The target is a bacterial glutathione-dependent formaldehyde-activating protein: MQAGDEDHGSCRCGQVTLKVKGRPLMTMACHCKGCQRMTASAFSLGALFSQDCVEIAGLEPVIGGMHGELRHHFCPHCLSWIFTRAELFGPLINIRATMLDSTAEFAPFMETCVSEKLPWVTLPARHSYAQFPPMEDFPKLMGEFAQTSG

The starting design is a 68-residue minibinder: GEEEELRELLLDAEYKKIGVGFEAAHEGEEDPELLKDAKKKIKELRELIEFIKNNGLEATKKYIKERQ

In silico complex, binder last:
Amino acid sequence: MQAGDEDHGSCRCGQVTLKVKGRPLMTMACHCKGCQRMTASAFSLGALFSQDCVEIAGLEPVIGGMHGELRHHFCPHCLSWIFTRAELFGPLINIRATMLDSTAEFAPFMETCVSEKLPWVTLPARHSYAQFPPMEDFPKLMGEFAQTSG
Amino acid sequence: GEEEELRELLLDAEYKKIGVGFEAAHEGEEDPELLKDAKKKIKELRELIEFIKNNGLEATKKYIKERQ
């Protein structure tokens, strides 16, 4: 992850495209059952950005997955899960890192809901939480992430 | 110095707000009390952030102490 660089991405069919600028604020893997079901896999991989650093183009994404405060956005054609927003996030957007071309550069810095993790999964996360980090931990986590190479 | 300490207080509040929002957005539909509490915490953090941006270190420390 390099500051000032641009990265591109798309959904599986290519009809929704992404451009991101710079490093994410955080990279995360979530092991919760909901994320397992939404990805049909072991965990979701997210990269948190300021929305000012993200351009989304092509087909208008549709909202799906789960109702409520989270707004999970999918390609209307191929149904790739592309990003998540919430009013509580303010100007932040959680990009599904596997939609970005440089996915290999977004290894999870932290992992959440490890209490629901599949037992045969091991990730190189520096911080692991049974559920979610308490808010008091976030300044340290964000600061540590900011100090990693980008 | 005092300017660096004030900057650290601002970043601390901003990052805590991100943390509250992240958990609440993920868990809030399934736990209405968590969501309600999170919205209150985010409002308080927004107010603190605005206070820090418009005031000095001594005033900010007093503000934080009084609101606990």

The site on the target combines nonpolar side chains, including M28, L88, F89, L92 and F132, with a loop from M66 to L70 and a helix bearing M135, E136, P139 and M142. The binder's first helix supplies most contacts, while its second reaches target E69 and L88. All structures and binding outcomes here come from computation, not measurement.

Each mutant is compared with the parent sequence, meaning the best design so far. Substitutions lie in the binder's first helix unless noted.

## Mutant 1

What happens with K16->E and I18->A? Binder K16 lies against target M135 and P139 and forms a salt bridge with E136, while binder I18 touches target L92.

Predicted affinity decreases sharply, and no reliable binding arrangement emerges. Placing an acid beside target E136 may cause repulsion, and alanine may leave a nonpolar gap, but the two effects cannot be separated.

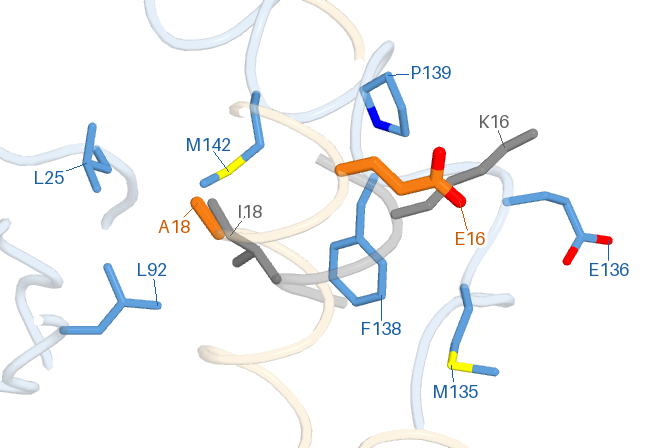
K16->E and I18->A near target L92, M135, E136 and P139, with old side chains gray, new ones orange and target residues blue. Each close-up shows one of several predicted models, with close polar atoms joined by dashes; the text follows the consensus of the predictions, so the two can differ.

## Mutant 2

Binder A25 nestles against target L70 and F89. What does A25->R do?

It is predicted to be very damaging, and the binder cannot be placed with confidence. A long, positively charged side chain probably suits this spot poorly, through its size, its charge or both.

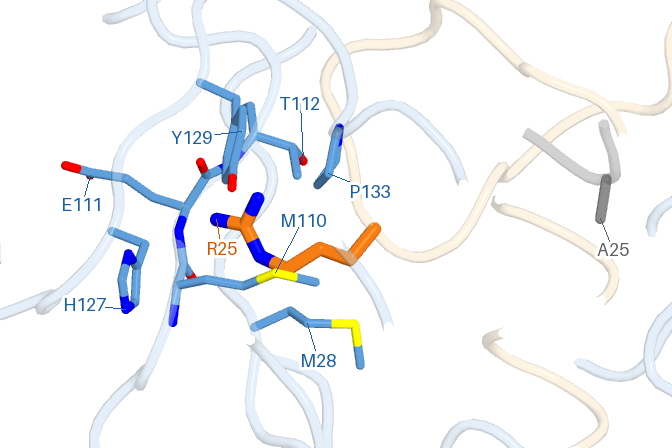
A25->R, with the mutant laid onto the parent's pose and target M28, M110 and T112 shown.

## Mutant 3

How do K16->Y and V20->Q fare? Both original residues touch target M135, and the lysine also meets E136 and P139.

The result is a large predicted loss, with no dependable pose. Removing the lysine's charge or setting a polar amide against target M135 could each contribute.

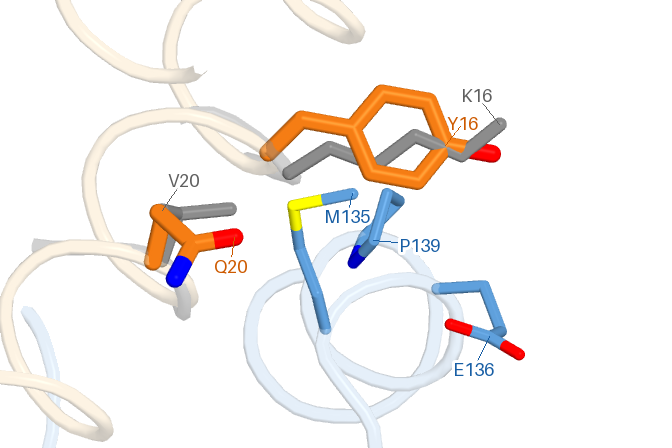
K16->Y and V20->Q beside target M135, E136 and P139.

## Mutant 4

Binder G19 only grazes target F138, while binder H26 rests against target C30, C32 and F132. What follows from G19->M with H26->W?

Computed binding goes down steeply, and the arrangement of the complex becomes uncertain. Both substitutions add bulk, so crowding is plausible, though this mutant cannot show where.

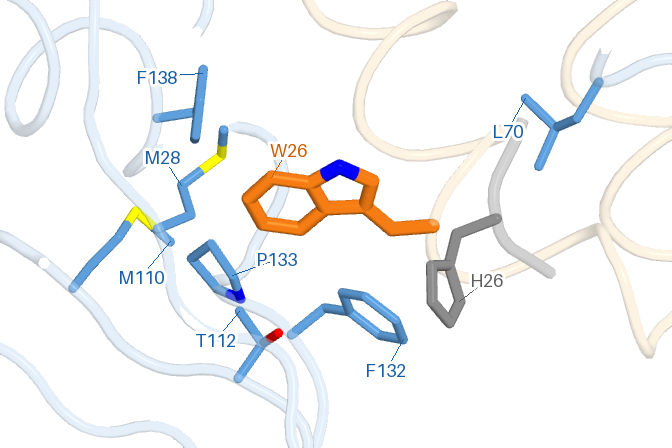
H26->W with target M28, L70, M110 and F132.

## Mutant 5

Binder E29 touches target G68 and hydrogen-bonds to its backbone. What is the effect of E29->N?

Predicted affinity increases, and E29->N enters the parent sequence. N29 hydrogen-bonds to the backbone of target M66, E69 and L70 and also lies against H67 and G68. A shorter, neutral amide that can both donate and accept hydrogen bonds seems to match this loop better. Elsewhere, binder A24 and E30 reach target L88 and M66 respectively, while binder K16 gives up its salt bridge.

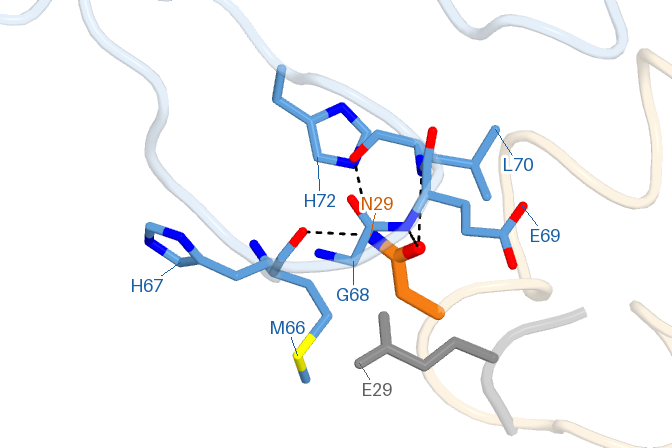
E29->N at the target loop from M66 to L70.

## Mutant 6

What does G19->H do alone, where the glycine makes only faint contact with target F138?

It is predicted to be very harmful. Yet H19 hydrogen-bonds to the backbone of target P133 and M135 and touches P134 and F138. Those added contacts do not explain the result. Binder F22 loses target M110 and F138, which suggests that a side chain at position 19 disturbs the neighbouring fit.

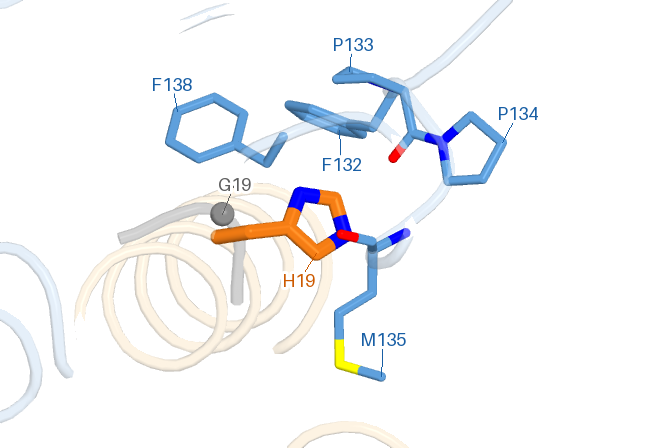
G19->H beside target P133, P134, M135 and F138.

## Mutant 7

Binder E23 leans on target F132, and binder E30 on target M66. How does the design respond to E23->Y and E30->I?

Computed binding goes down. Y23 still meets target F132, but I30 finds no lasting partner. The extra hydrophobic surface apparently brings little useful packing, although neither substitution is tested alone.

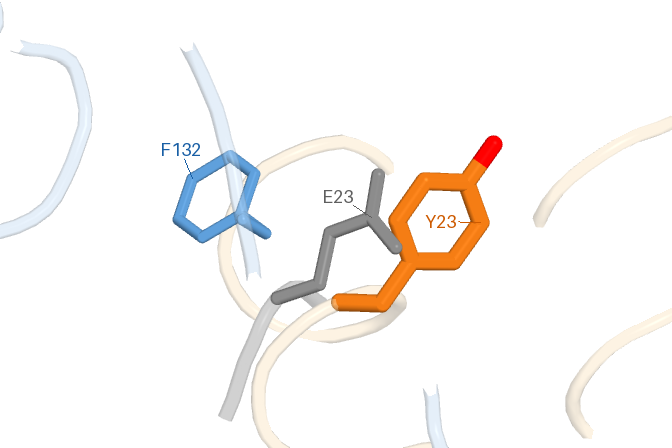
E23->Y next to target F132.

## Mutant 8

What comes of K16->T with E27->Y? Binder K16 now contacts target M135 and P139, and binder E27 contacts target F132.

Predicted affinity decreases greatly. T16 keeps target M135 but loses P139, and Y27 merely brushes target Q131 and F132. Threonine's shorter reach and lower helix preference may matter, but the tyrosine could share responsibility.

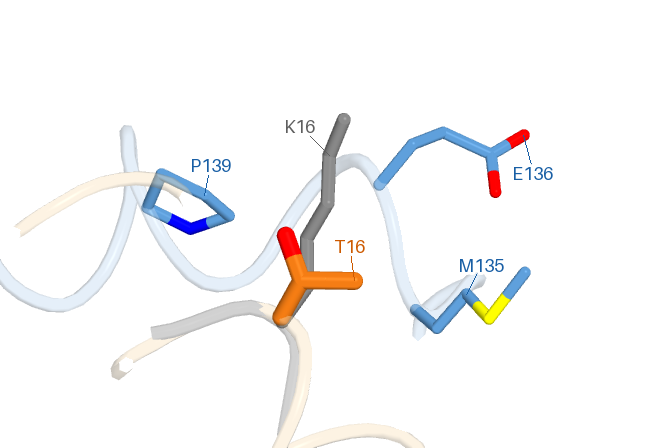
K16->T near target M135, E136 and P139.

## Mutant 9

Binder G21 scarcely reaches target L88 and F89, while binder N29 bonds to the backbone of the target loop. What do G21->V and N29->Y bring?

Together they bring a predicted loss. V21 settles against target L88 and F89, but Y29 retains only target L70 and none of the hydrogen bonds. Losing those bonds probably outweighs the valine's added packing.

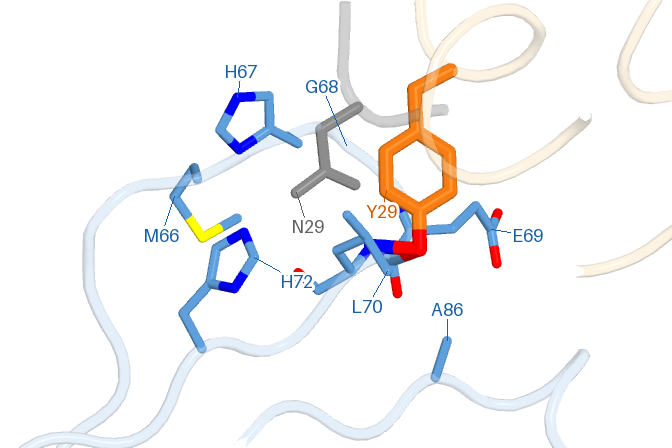
N29->Y with target M66 to L70, H72 and A86.

## Mutant 10

What happens with Y15->G and E23->D? Binder Y15 covers target P139 and M142, and binder E23 touches target F132.

The pair is predicted to be severely damaging and leaves no trustworthy pose. Glycine removes the ring and tends to loosen helices, while aspartate shortens the side chain. Either change might be responsible.

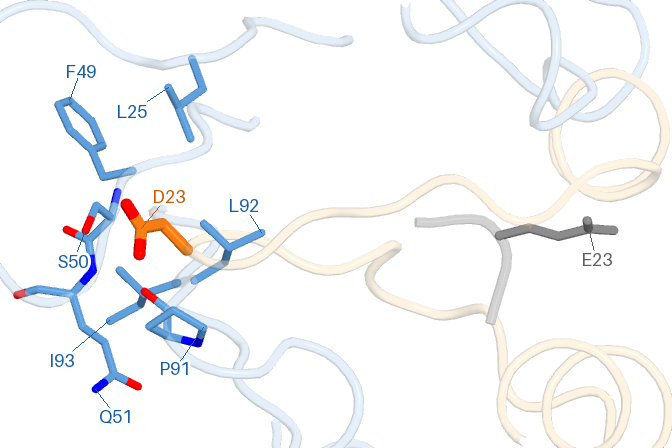
E23->D, with the mutant laid onto the parent's pose and target F49, P91 and L92 shown.

## Mutant 11

How does Y15->L fare, replacing the ring that lies on target P139 and M142?

Predicted affinity decreases. L15 keeps both partners, but binder I18 loses its contact with target F138. This single substitution suggests that hydrophobicity alone is not enough here, and that the broader tyrosine fills the space better.

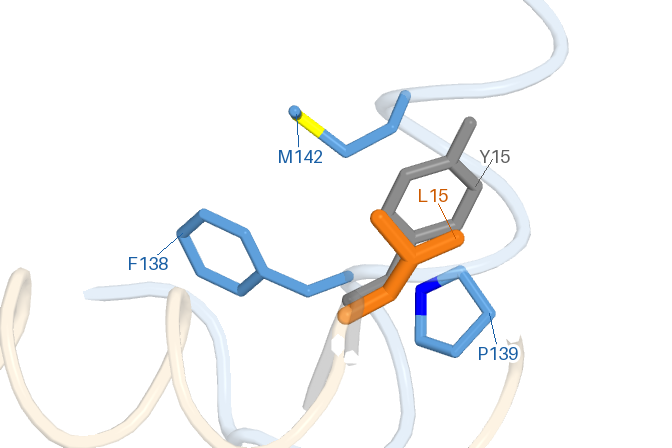
Y15->L against target F138, P139 and M142.

## Mutant 12

What about Y15->M with L35->P? The tyrosine meets target P139 and M142, while L35, in the binder's second helix, meets target E69.

Computed binding goes down markedly. M15 retains the tyrosine's partners, P35 makes no stable contact, and the binder shifts, with its A24 and A25 leaving target L88 and F89. Proline may distort the second helix, and losing the aromatic ring may add to the cost.

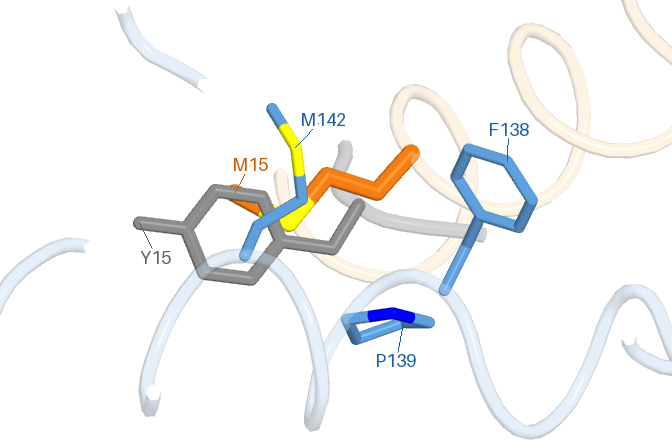
Y15->M beside target F138, P139 and M142.

## Mutant 13

Binder F22 sits among target M28, M110, T112, F132 and F138, and binder A25 touches target F89. What results from F22->M and A25->E?

The pair is predicted to be advantageous, and both join the parent sequence. M22 lies against target M28 and F89. E25 keeps target F89, hydrogen-bonds to T84 and N94, and forms a salt bridge with R96. This positively charged partner could explain why glutamate fares better than arginine did, though the flexible methionine may also contribute.

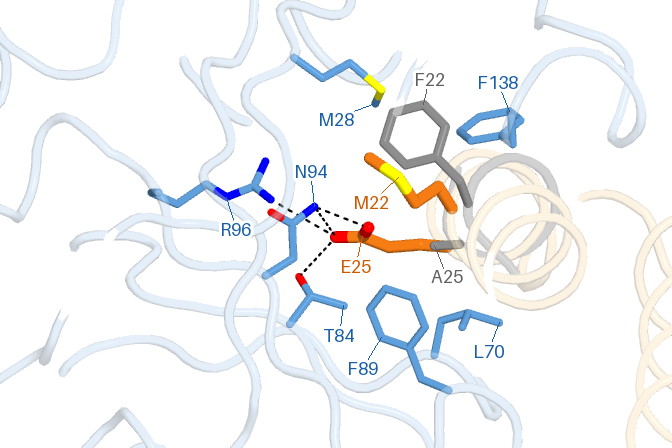
F22->M and A25->E among target M28, T84, F89, N94 and R96.

## Mutant 14

What do E25->A and H26->W do together? Binder E25 engages target T84, F89, N94 and R96, while binder H26 touches target C30, C32 and C113.

They give a large predicted loss. A25 contacts target L70 and F89, W26 contacts target F132, and binder N29 loses its hydrogen bond to target M66. Removing the glutamate's polar network is a likely cause, but its effect is not isolated.

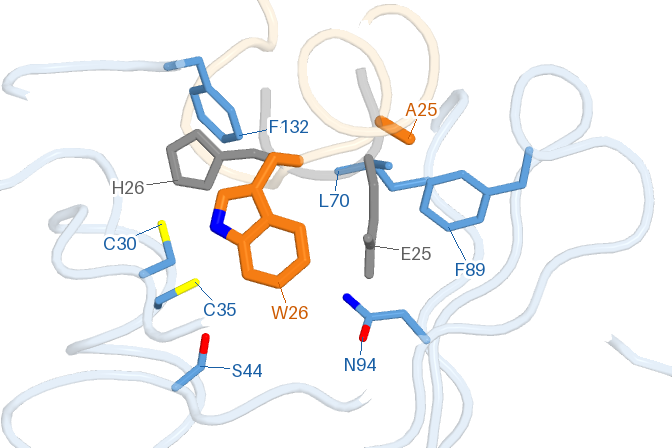
E25->A and H26->W near target C30, L70, F89, N94 and F132.

## Mutant 15

Binder D12 rests on target P139, and binder G19 just skims target F138. How do D12->K and G19->V turn out?

Predicted affinity decreases steeply, with no convincing placement of the binder. The charge reversal may matter, but valine, methionine and histidine at position 19 all accompany large predicted losses, suggesting there is little room there.

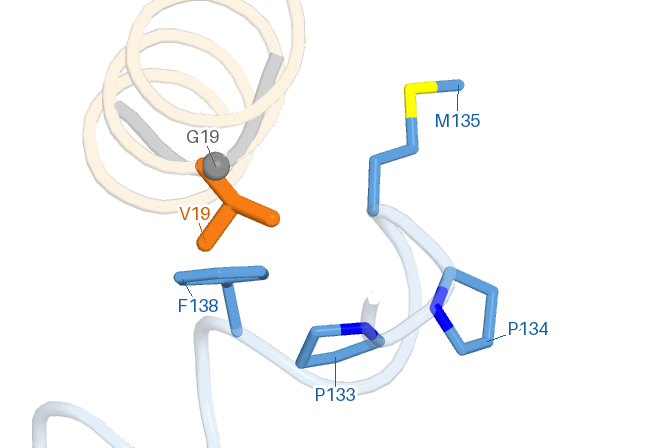
G19->V, with the mutant laid onto the parent's pose beside target P133, P134, M135 and F138.

## Mutant 16

What is the effect of H26->W with E27->R? The histidine touches target C30, C32 and C113, while the glutamate now has no consistent partner.

Computed binding goes up, and both substitutions pass into the parent sequence. W26 spans target C32, C113 and F132, while R27 makes no persistent contact. The larger ring may pack better, although arginine could act through overall charge. Tryptophan's value seems to depend on context, since the earlier mutants carrying it lack E25, and one also replaces G19.

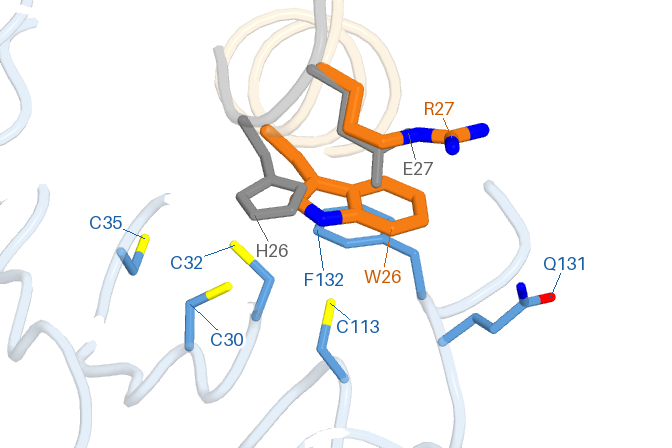
H26->W and E27->R near target C30, C32, C113, Q131 and F132.

## Mutant 17

Binder A24 touches target L88, and R46, in the binder's second helix, lightly brushes target E87, L88 and G90. What follows from A24->N and R46->Q?

The pair is predicted to be harmful. N24 contacts target L70 and L88, Q46 has no regular partner, and binder I18 and W26 lose target M142 and F132 respectively. An amide may suit the leucines poorly, but other contacts form too, so the cause is unclear.

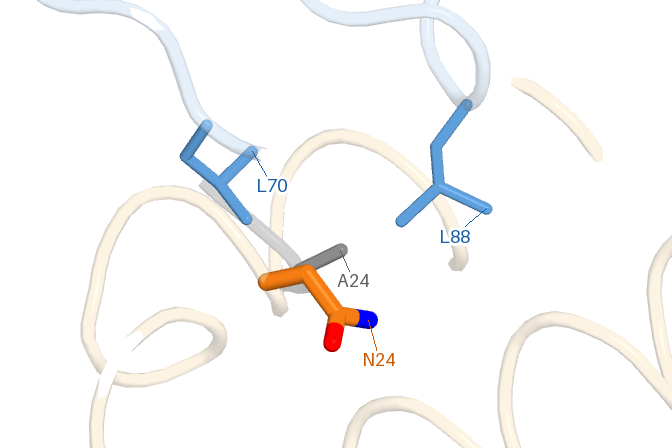
A24->N beside target L70 and L88.

## The final design

The best design is mutant 16: GEEEELRELLLDAEYKKIGVGMEAEWRGNEDPELLKDAKKKIKELRELIEFIKNNGLEATKKYIKERQ

It carries F22->M, A25->E, H26->W, E27->R and E29->N, and its predicted binding is far better than that of the starting design.

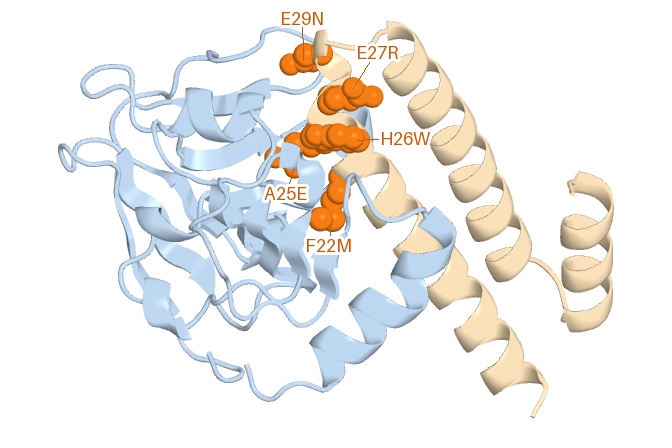
The whole final complex, with the target pale blue, the binder pale orange and side chains that differ from the start as orange spheres.

## What this target wants

The predictions favor a first helix that combines nonpolar packing with well-placed polar groups. The clearest case is asparagine at binder position 29, which bonds to the backbone of the target loop. Glutamate at 25 reaches target T84, N94 and R96, methionine at 22 fits among target M28, F89, F132 and F138, and tryptophan at 26 covers target C32, C113 and F132. Each of these three arrives in a paired substitution, so their individual shares remain uncertain.

Earlier in the helix, the predictions favor tyrosine at 15 and glycine at 19, with binder K16, I18 and V20 supplying the surrounding packing. In the second helix, binder L35 and K39 meet target E69, and binder I42 meets target L88.

The predictions disfavor added bulk at 19, arginine at 25 and smaller side chains at 15. With less certainty, they also argue against replacing K16, giving up the hydrogen bonds at 25 or 29, and putting proline at 35.